# Shaping a minibinder against a CAP domain

The starting design is a 92-residue minibinder that rests two helices on a CAP domain-containing protein from a Chloroflexota bacterium. Its C-terminal strand pairs with a target strand, and loops near both ends of its chain add contacts.

Target: MFLVNERRAQGGLSALAPNAALINAAQRYAELHFAAGPYQLSHTLDGMPSDRAARAGYTGGVGEVIVTGPPSAQKLVDLWMGSPPHYAVIMGAQYSEIGVGCAEGPYADGAGNVFETALCVGMAGIP

Starting binder: SNSSLLSPEERAELIAEGRELLEENADKVSPEIRERFRALLDRLEGGEKLSEEEADRVYDEFIRKYRKSGEYVFIELATIVLELSGPYYRFI

Modelled complex:
């Protein structure tokens, strides 16, 4: 969350307020998704992003971004910023709240390679 | 993984986007850097995977270095290369 708000400040945008429901939804989904397979990315393993936010107590509109890669918050946020659709969520002026959650662990690709890996979920909110 | 996390169609789209960015921004990227990205895209189109060290170097040279400068074309190009590079980066 700090890095997202750092990037928004550099772009002249207001900081997103941490929201406990969005944090919980993002963290639970990151853990569920990592266990299901961290590289076959899907927004819909347990329903729509709005459904998982609502289960955690957040009924506003949400935008969701997901990334998997090296366990470095700086690198993962940089990937979102370098991709126009994800940039649009991170830098969306319509959002005022955010939750971020990550799961980490080794990933074996089935070809003999093992990587240290993190999967992070960002959920931006419109109350 | 059976080697690829991207479909052949997704890979072709990313390659085309990278080449288009190079063409559209030819006057914003030195000839030396344009050739470097062109060569990377050729290798990746041919199915080569980048080593972790090469992927990290691309990140360091073009994303970390340019993060605050506002030269977004380098960041976009490097992001495409990293997503193509193998199992190190994936996002939606």
């Amino acid at each position: 969350m700090f890095l997202v708000n750092e990037r928004r400040a550099q772009g002249g945008l207001s900081a997103l307020a941490p929201n406990a429901a969005l944090i919980n939804a993002a963290q639970r989904y990151a853990e569920l998704h990592f266990a299901a397979g961290p590289y076959q990315l899907s927004h819909t393993l347990d329903g729509m992003p709005s459904d998982r936010a609502a289960r955690a107590g957040y009924t506003g509109g949400v935008g969701e971004v997901i990334v998997t890669g090296p366990p470095s918050a700086q690198k993962l946020v940089d990937l979102w910023m370098g991709s126009p659709p994800h940039y649009a969520v991170i830098m969306g002026a319509q959002y005022s709240e955010i939750g971020v959650g990550c799961a980490e662990g080794p990933y074996a690709d089935g070809a003999g390679n093992v990587f240290e890996t993190a999967l992070c979920v960002g959920m931006a909110g419109i109350p | 993984s059976n080697s690829s996390l991207l479909s052949p169609e997704e890979r072709a789209e990313l390659i085309a986007e990278g080449r288009e960015l190079l063409e559209e921004n030819a006057d914003k990227v030195s000839p030396e850097i344009r050739e470097r990205f062109r060569a990377l895209l050729d290798r990746l189109e041919g199915g080569e995977k980048l080593s972790e060290e090469e992927a990290d170097r691309v990140y360091d040279e073009f994303i970390r270095k340019y993060r605050k400068s506002g030269e977004y074309v380098f960041i976009e190009l490097a992001t495409i290369v990293l997503e193509l590079s193998g199992p190190y980066y994936r996002f939606i």

All structures and mutation effects here are computed, not measured. Each variant makes two mutations in the incumbent, the best binder so far, and is compared with it.

## The helices and the terminal strand

How does Y59F with L82F compare with the starting design? Binder Y59 lies against target K75 and hydrogen-bonds to D78, while binder L82 grazes target L79.

Prediction: It probably underperforms. No reliable binding arrangement emerges. Phenylalanine lacks the hydroxyl that can bond to target D78, a plausible cost, though L82F may contribute.

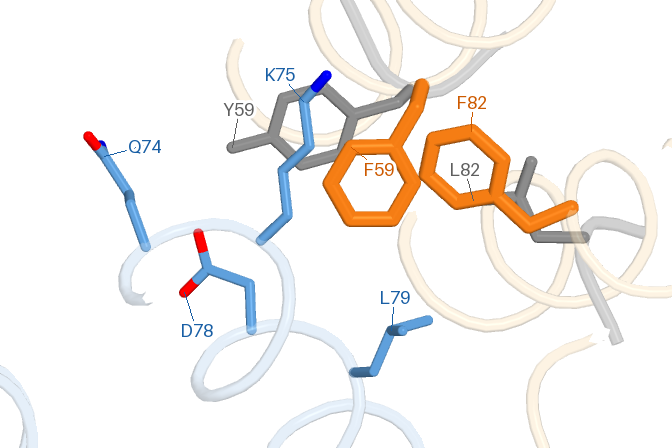
Y59F and L82F near target Q74, K75, D78 and L79, with old side chains gray, new ones orange and target residues blue. The close-ups each come from a single predicted structure, whose polar contacts are dashed; the discussion ignores those that don't recur across predictions.

Does N2D with R67Y gain or lose affinity? Binder N2 brushes target D109; binder R67 meets target R7 and Q74 and forms a salt bridge with D78.

Prediction: It is expected to lose affinity. Its placement is uncertain, but both mutations make the binder more negative, which may sit poorly with those target aspartates.

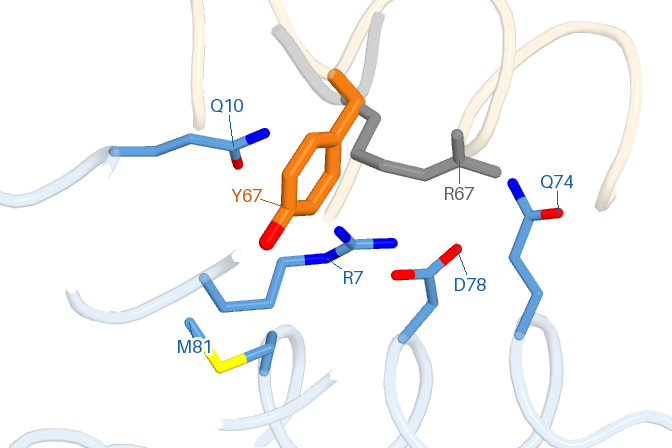
R67Y near target R7, Q74 and D78.

Is E76Q with F91V worth making? Binder E76 skims target G82 and P84, and binder F91 presses against target V67, L79, S83 and H86.

Prediction: Probably, yes. A large gain in binding is predicted, and this becomes the incumbent. Binder Q76 keeps the same light contacts, while V91 retains target V67 and H86. Compact, strand-favoring valine may fit better, although removing a negative charge could also help.

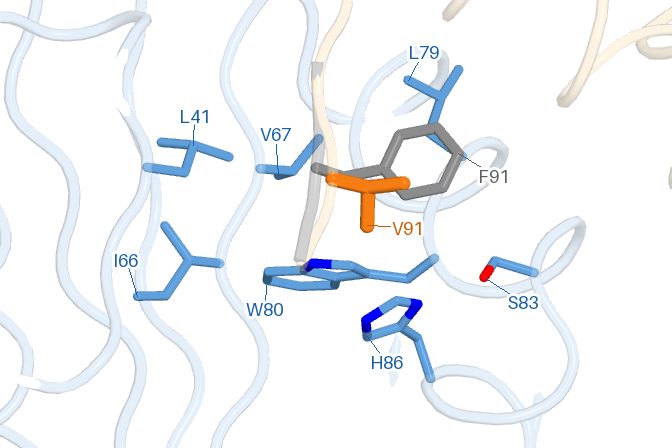
F91V among target V67, L79, S83 and H86.

Would N2D with Y59K mature affinity? Binder N2 now has no stable contact, while Y59 still engages target K75 and D78.

Prediction: No, modelled affinity erodes sharply. The variant cannot be placed with confidence. Lysine removes the aromatic ring and may be repelled by target K75.

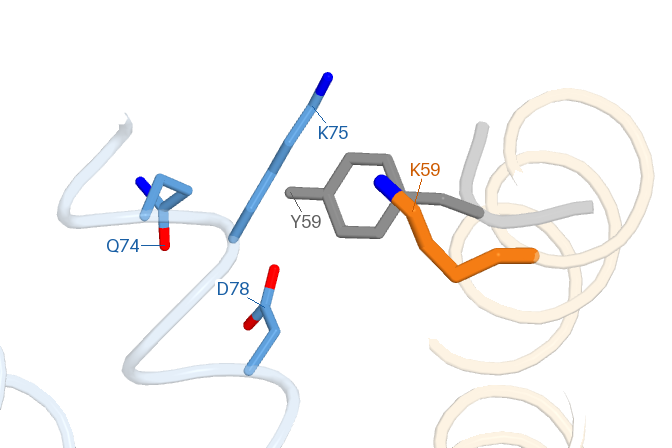
Y59K, overlaid on the earlier design's pose, near target Q74, K75 and D78.

Is binding diminished by A16R with E83Q? Neither original residue touches the target consistently.

Prediction: No, predicted binding is enhanced, and both mutations carry forward. Binder R16 stays off the interface, but Q83 settles against target L79. Binder I75 gains target D78, M81 and G82, while binder R67 loses its salt bridge. A neutral amide is plausibly easier to place against leucine than a carboxylate, though A16R may share the credit.

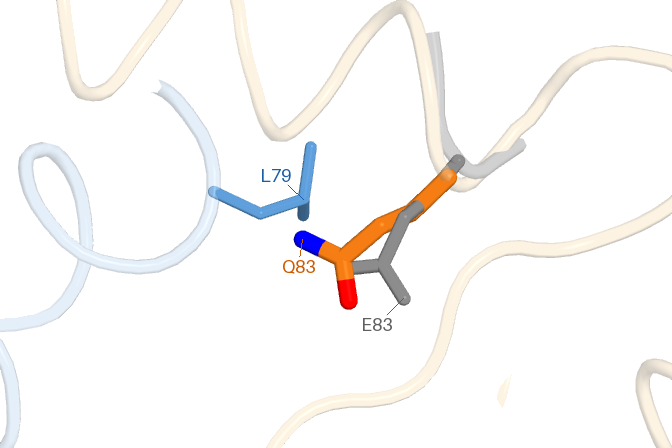
E83Q beside target L79, with the old binder overlaid on the new pose.

## The terminal strand and its approach loop

Would Y88F with I92W help or hurt? Binder Y88 makes a backbone hydrogen bond to target Y39. Binder I92 touches target L41, S42, H43 and I66, with backbone bonds to I66 and H86.

Prediction: Neither, really, so the incumbent stays. Binder F88 adds target P70 and F115, while binder W92 loses packing against target I66. The backbone bonds survive, which may explain the tolerance.

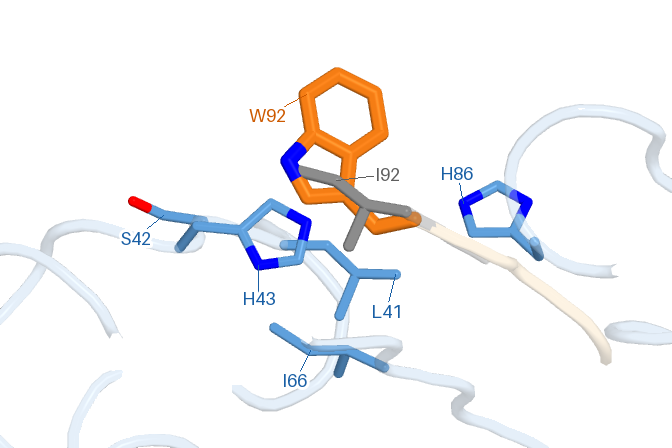
I92W among target L41, S42, H43, I66 and H86.

How does R67I with I92M fare against the incumbent? Binder R67 sits near the similarly charged target R7, and binder I92 lies against target L41, S42, H43 and I66.

Prediction: It probably falls short. Binder I67 reaches target R7, D78 and M81, but binder Y72 loses its packing against target M81 and G82. Methionine gives up packing against target I66, as the tolerated tryptophan does, so the disturbed helix contacts may matter more.

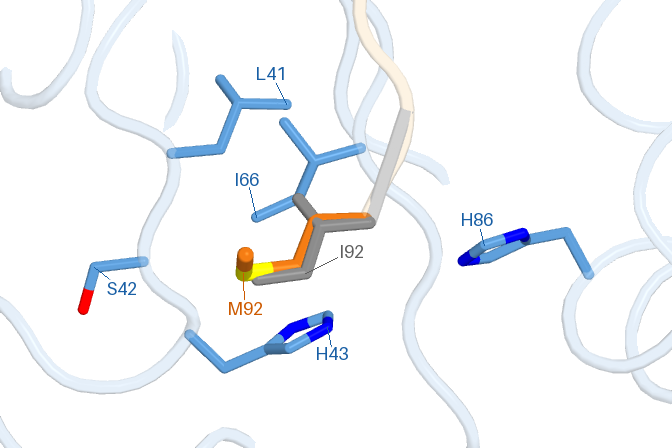
I92M among target L41, S42, H43, I66 and H86.

Does K68E with Y88P gain or lose affinity? Binder K68 has no lasting contact, and Y88 bonds through its backbone to target Y39.

Prediction: It gains computed affinity and becomes the incumbent. Binder E68 stays clear of the target. Binder P88 keeps the bond and nestles against target Y39 and F115, while binder S4 gains target Y39 and hydrogen bonds to D109. Proline may stiffen the loop in a useful shape, though its effect is not isolated.

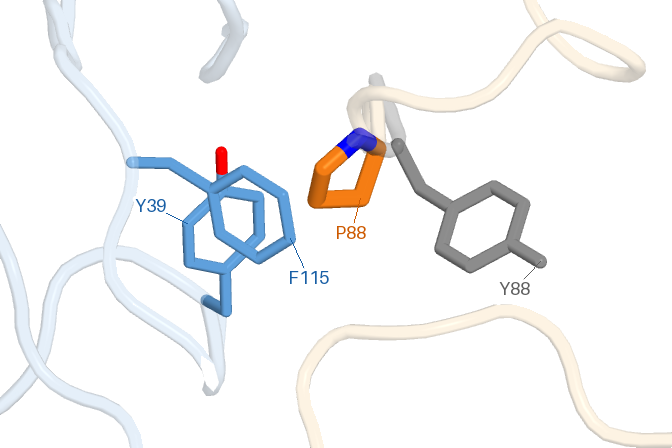
Y88P beside target Y39 and F115.

## The helical face and the aromatic patch

Is Y59W with Q83K worth making? Binder Y59 hydrogen-bonds to target Q74 and D78 and leans on K75; binder Q83 touches target L79.

Prediction: Probably not; binding is predicted to fall steeply. Both replacements touch the same partners, but tyrosine's hydrogen bonds vanish. That loss fits the poor showing of phenylalanine and lysine at binder position 59, though the added charge at 83 may also cost something.

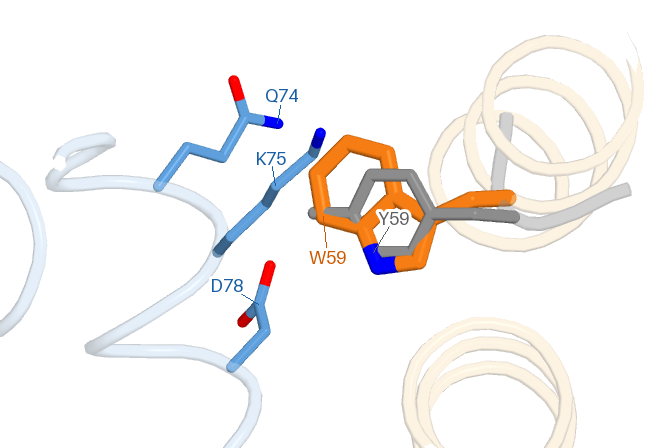
Y59W near target Q74, K75 and D78.

Would P88Y with Y89F count as affinity maturation? Binder P88 contacts target Y39 and F115, and binder Y89 covers target G69, P70, L76 and L79.

Prediction: No, expected affinity drops greatly. Binder Y88 adds a hydrogen bond to target D109, and binder F89 adds target K75, but binder S4 loses its own bonds to that aspartate. The extra contacts may not repay the loss of proline's rigidity or the hydroxyl at 89.

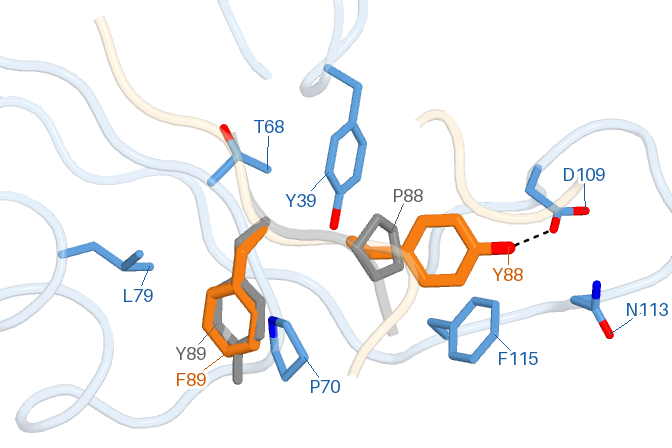
P88Y and Y89F near target Y39, P70, L79, D109 and F115.

Is binding diminished by S4R with P88I? Binder S4 touches target Y39 and hydrogen-bonds to D109; binder P88 rests against target Y39 and F115.

Prediction: Yes, modelled binding is diminished. Binder R4 touches only target F115, a contact that binder I88 lacks. Losing the serine's bonds and the proline's fit may loosen both loops.

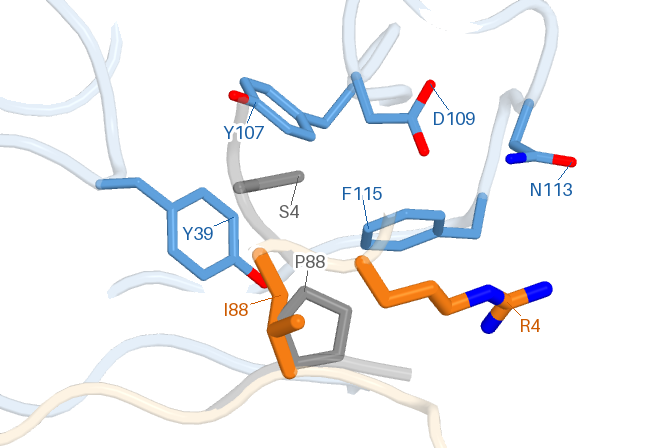
S4R and P88I near target Y39, D109 and F115.

Would Y72R with V91S help or hurt? Binder Y72 lies over target M81, G82 and Y87, hydrogen-bonding to the M81 backbone. Binder V91 meets target V67, L79 and H86.

Prediction: It is likely to hurt. Binder R72 keeps only target Y87, and binder S91 only target V67. Both polar replacements probably leave nonpolar surface less well covered.

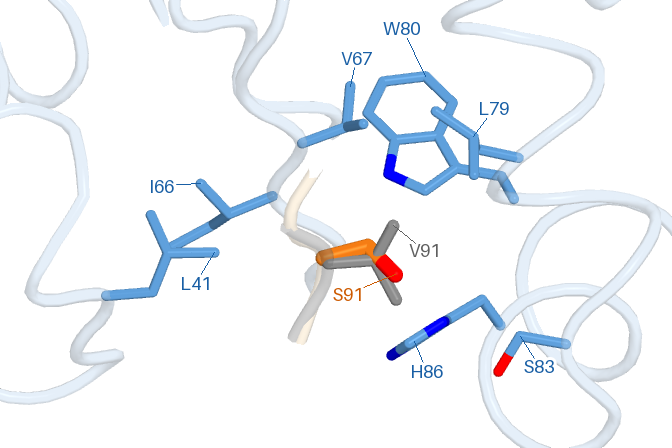
V91S among target V67, L79 and H86.

## The two loops and the fourth helix

How does L5F with P88Y measure up? Binder L5 touches target N113 and F115, while binder P88 meets target Y39 and F115.

Prediction: It probably underperforms by a wide margin. Binder F5 keeps leucine's partners, but Y88 retains only its backbone bond, and S4 loses some contact with target D109. Tyrosine again seems a poor substitute for proline, though L5F may contribute.

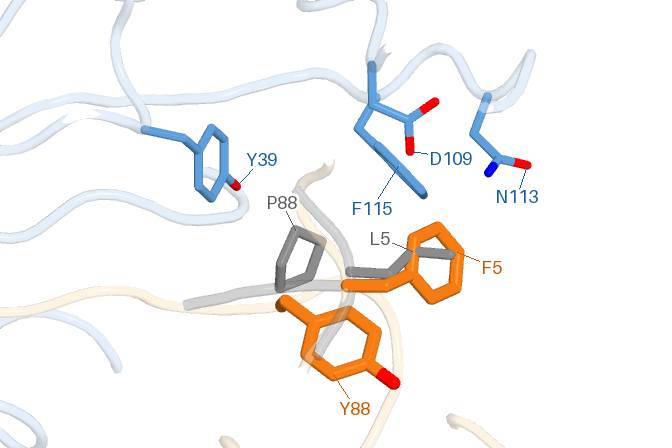
L5F and P88Y near target Y39, D109, N113 and F115.

Does L82I with P88M gain or lose affinity? Binder L82 lies against target K75 and L79, and binder P88 against target Y39 and F115.

Prediction: It loses predicted affinity. Binder I82 keeps both partners, whereas M88 loses target F115 and the binder's N-terminal loop sheds contacts. Flexible methionine may support this arrangement less well than proline.

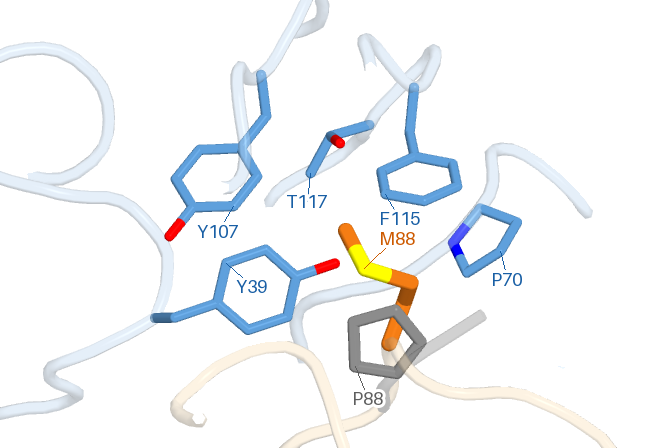
P88M near target Y39, P70 and F115.

Is L5M with Y66H worthwhile? Binder L5 contacts target N113 and F115; binder Y66 only brushes target Q10 and M81.

Prediction: Not for binding; no change is expected, and the incumbent stays. Binder M5 shifts to target Y39, and binder H66 makes no regular contact. Both positions seem tolerant, although the contacts do not explain why binder P88 loses its backbone bond without a net cost.

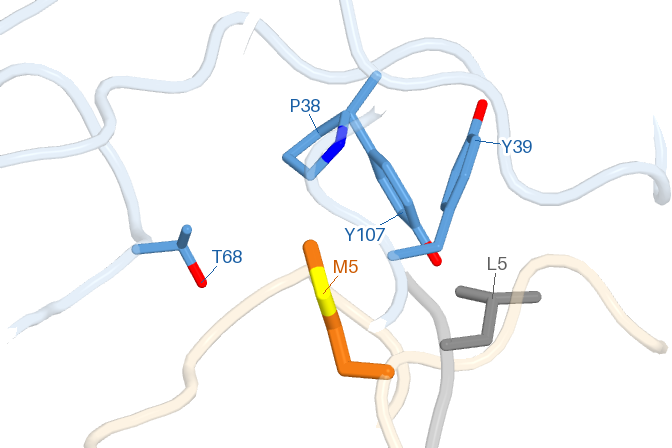
L5M near target P38, Y39 and Y107, with the old binder overlaid on the new pose.

Would L5T with I75H mature affinity? Binder L5 meets target N113 and F115, and binder I75 touches target M81.

Prediction: No, computed affinity stays flat, and neither mutation is kept. Binder T5 moves to target Y39 and Y107, and binder H75 spans target D78, M81 and G82. Binder S4 loses its bonds to target D109, so either they are dispensable or the new contacts compensate.

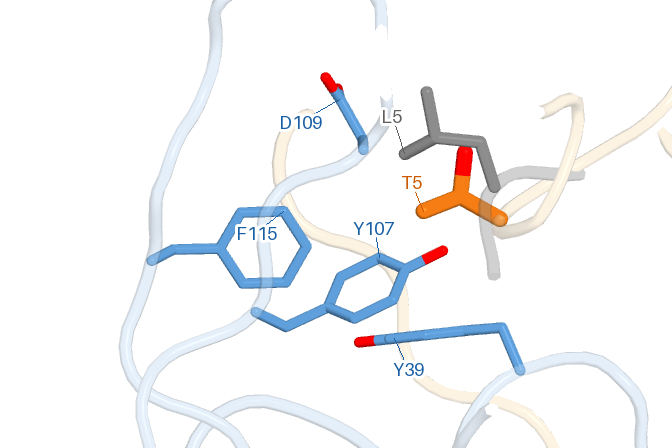
L5T near target Y39, Y107 and F115, with the old binder overlaid on the new pose.

Is binding diminished by Y72A with V91A? Binder Y72 engages target M81, G82 and Y87; binder V91 contacts target V67, L79 and H86.

Prediction: Yes, predicted binding is greatly diminished. Binder A72 has no stable partner, and A91 keeps only target V67. Alanine is probably too small at one or both sites.

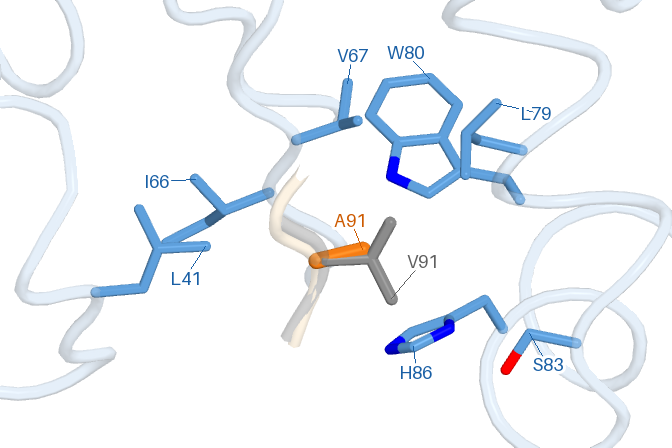
V91A among target V67, L79 and H86.

Would Q76Y with P88L help or hurt? Binder Q76 rests on target G82, and binder P88 on target Y39 and F115.

Prediction: It is expected to hurt badly. Binder Y76 adds target M81, but binder L88 loses target F115, and binder S4 and L5 shed contacts. This fits a preference for proline at 88, though tyrosine's bulk at 76 could also be unfavorable.

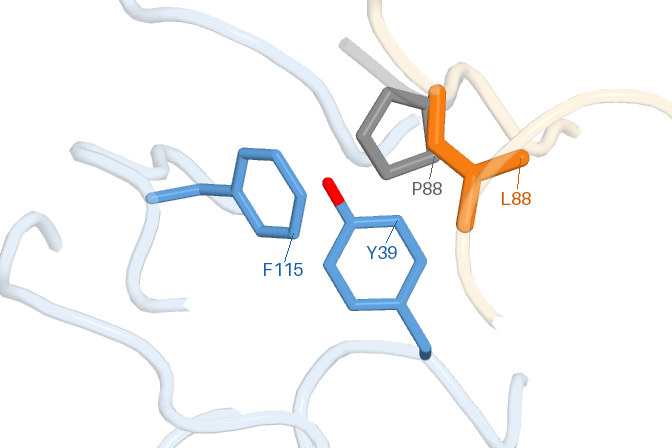
P88L beside target Y39 and F115.

## The whole interface

The best design carries A16R, K68E, E76Q, E83Q, Y88P and F91V. It is predicted to bind far better than the start, with a confidently modelled interface.

Final binder: SNSSLLSPEERAELIREGRELLEENADKVSPEIRERFRALLDRLEGGEKLSEEEADRVYDEFIRKYRESGEYVFIQLATIVLQLSGPPYRVI

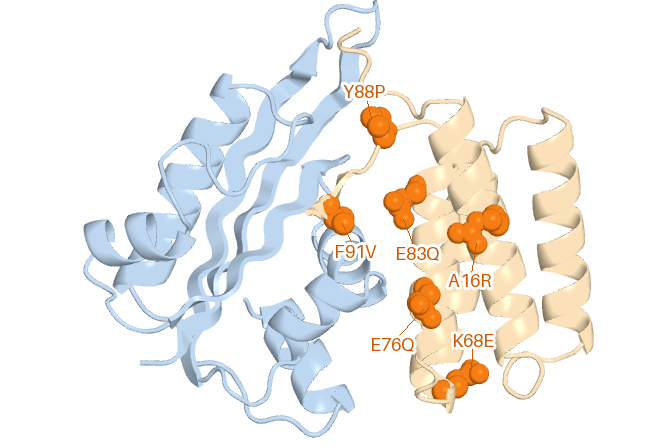
The final complex, with the target pale blue, the binder pale orange and side chains that differ from the start as orange spheres.

The predictions favor a binder strand whose R90 and I92 pair through their backbones with target T68 and I66. Between them, a medium-sized hydrophobic residue suits position 91: designs with valine fare better than those with phenylalanine, serine or alanine. In the preceding loop, they favor proline at 88 against target Y39 and F115, with binder Y89 covering target P70 and L79.

On the helices, they favor tyrosines that both pack and hydrogen-bond: binder Y59 at target Q74, K75 and D78, and binder Y72 at target M81. Neutral glutamines suit binder positions 76 and 83, facing target G82 and L79. Binder position 5 appears more forgiving.

Because mutations come in pairs, each preference remains an inference. Taken together, the predictions argue against replacing Y59, Y72 or P88, shrinking V91, or putting a charge at binder position 83.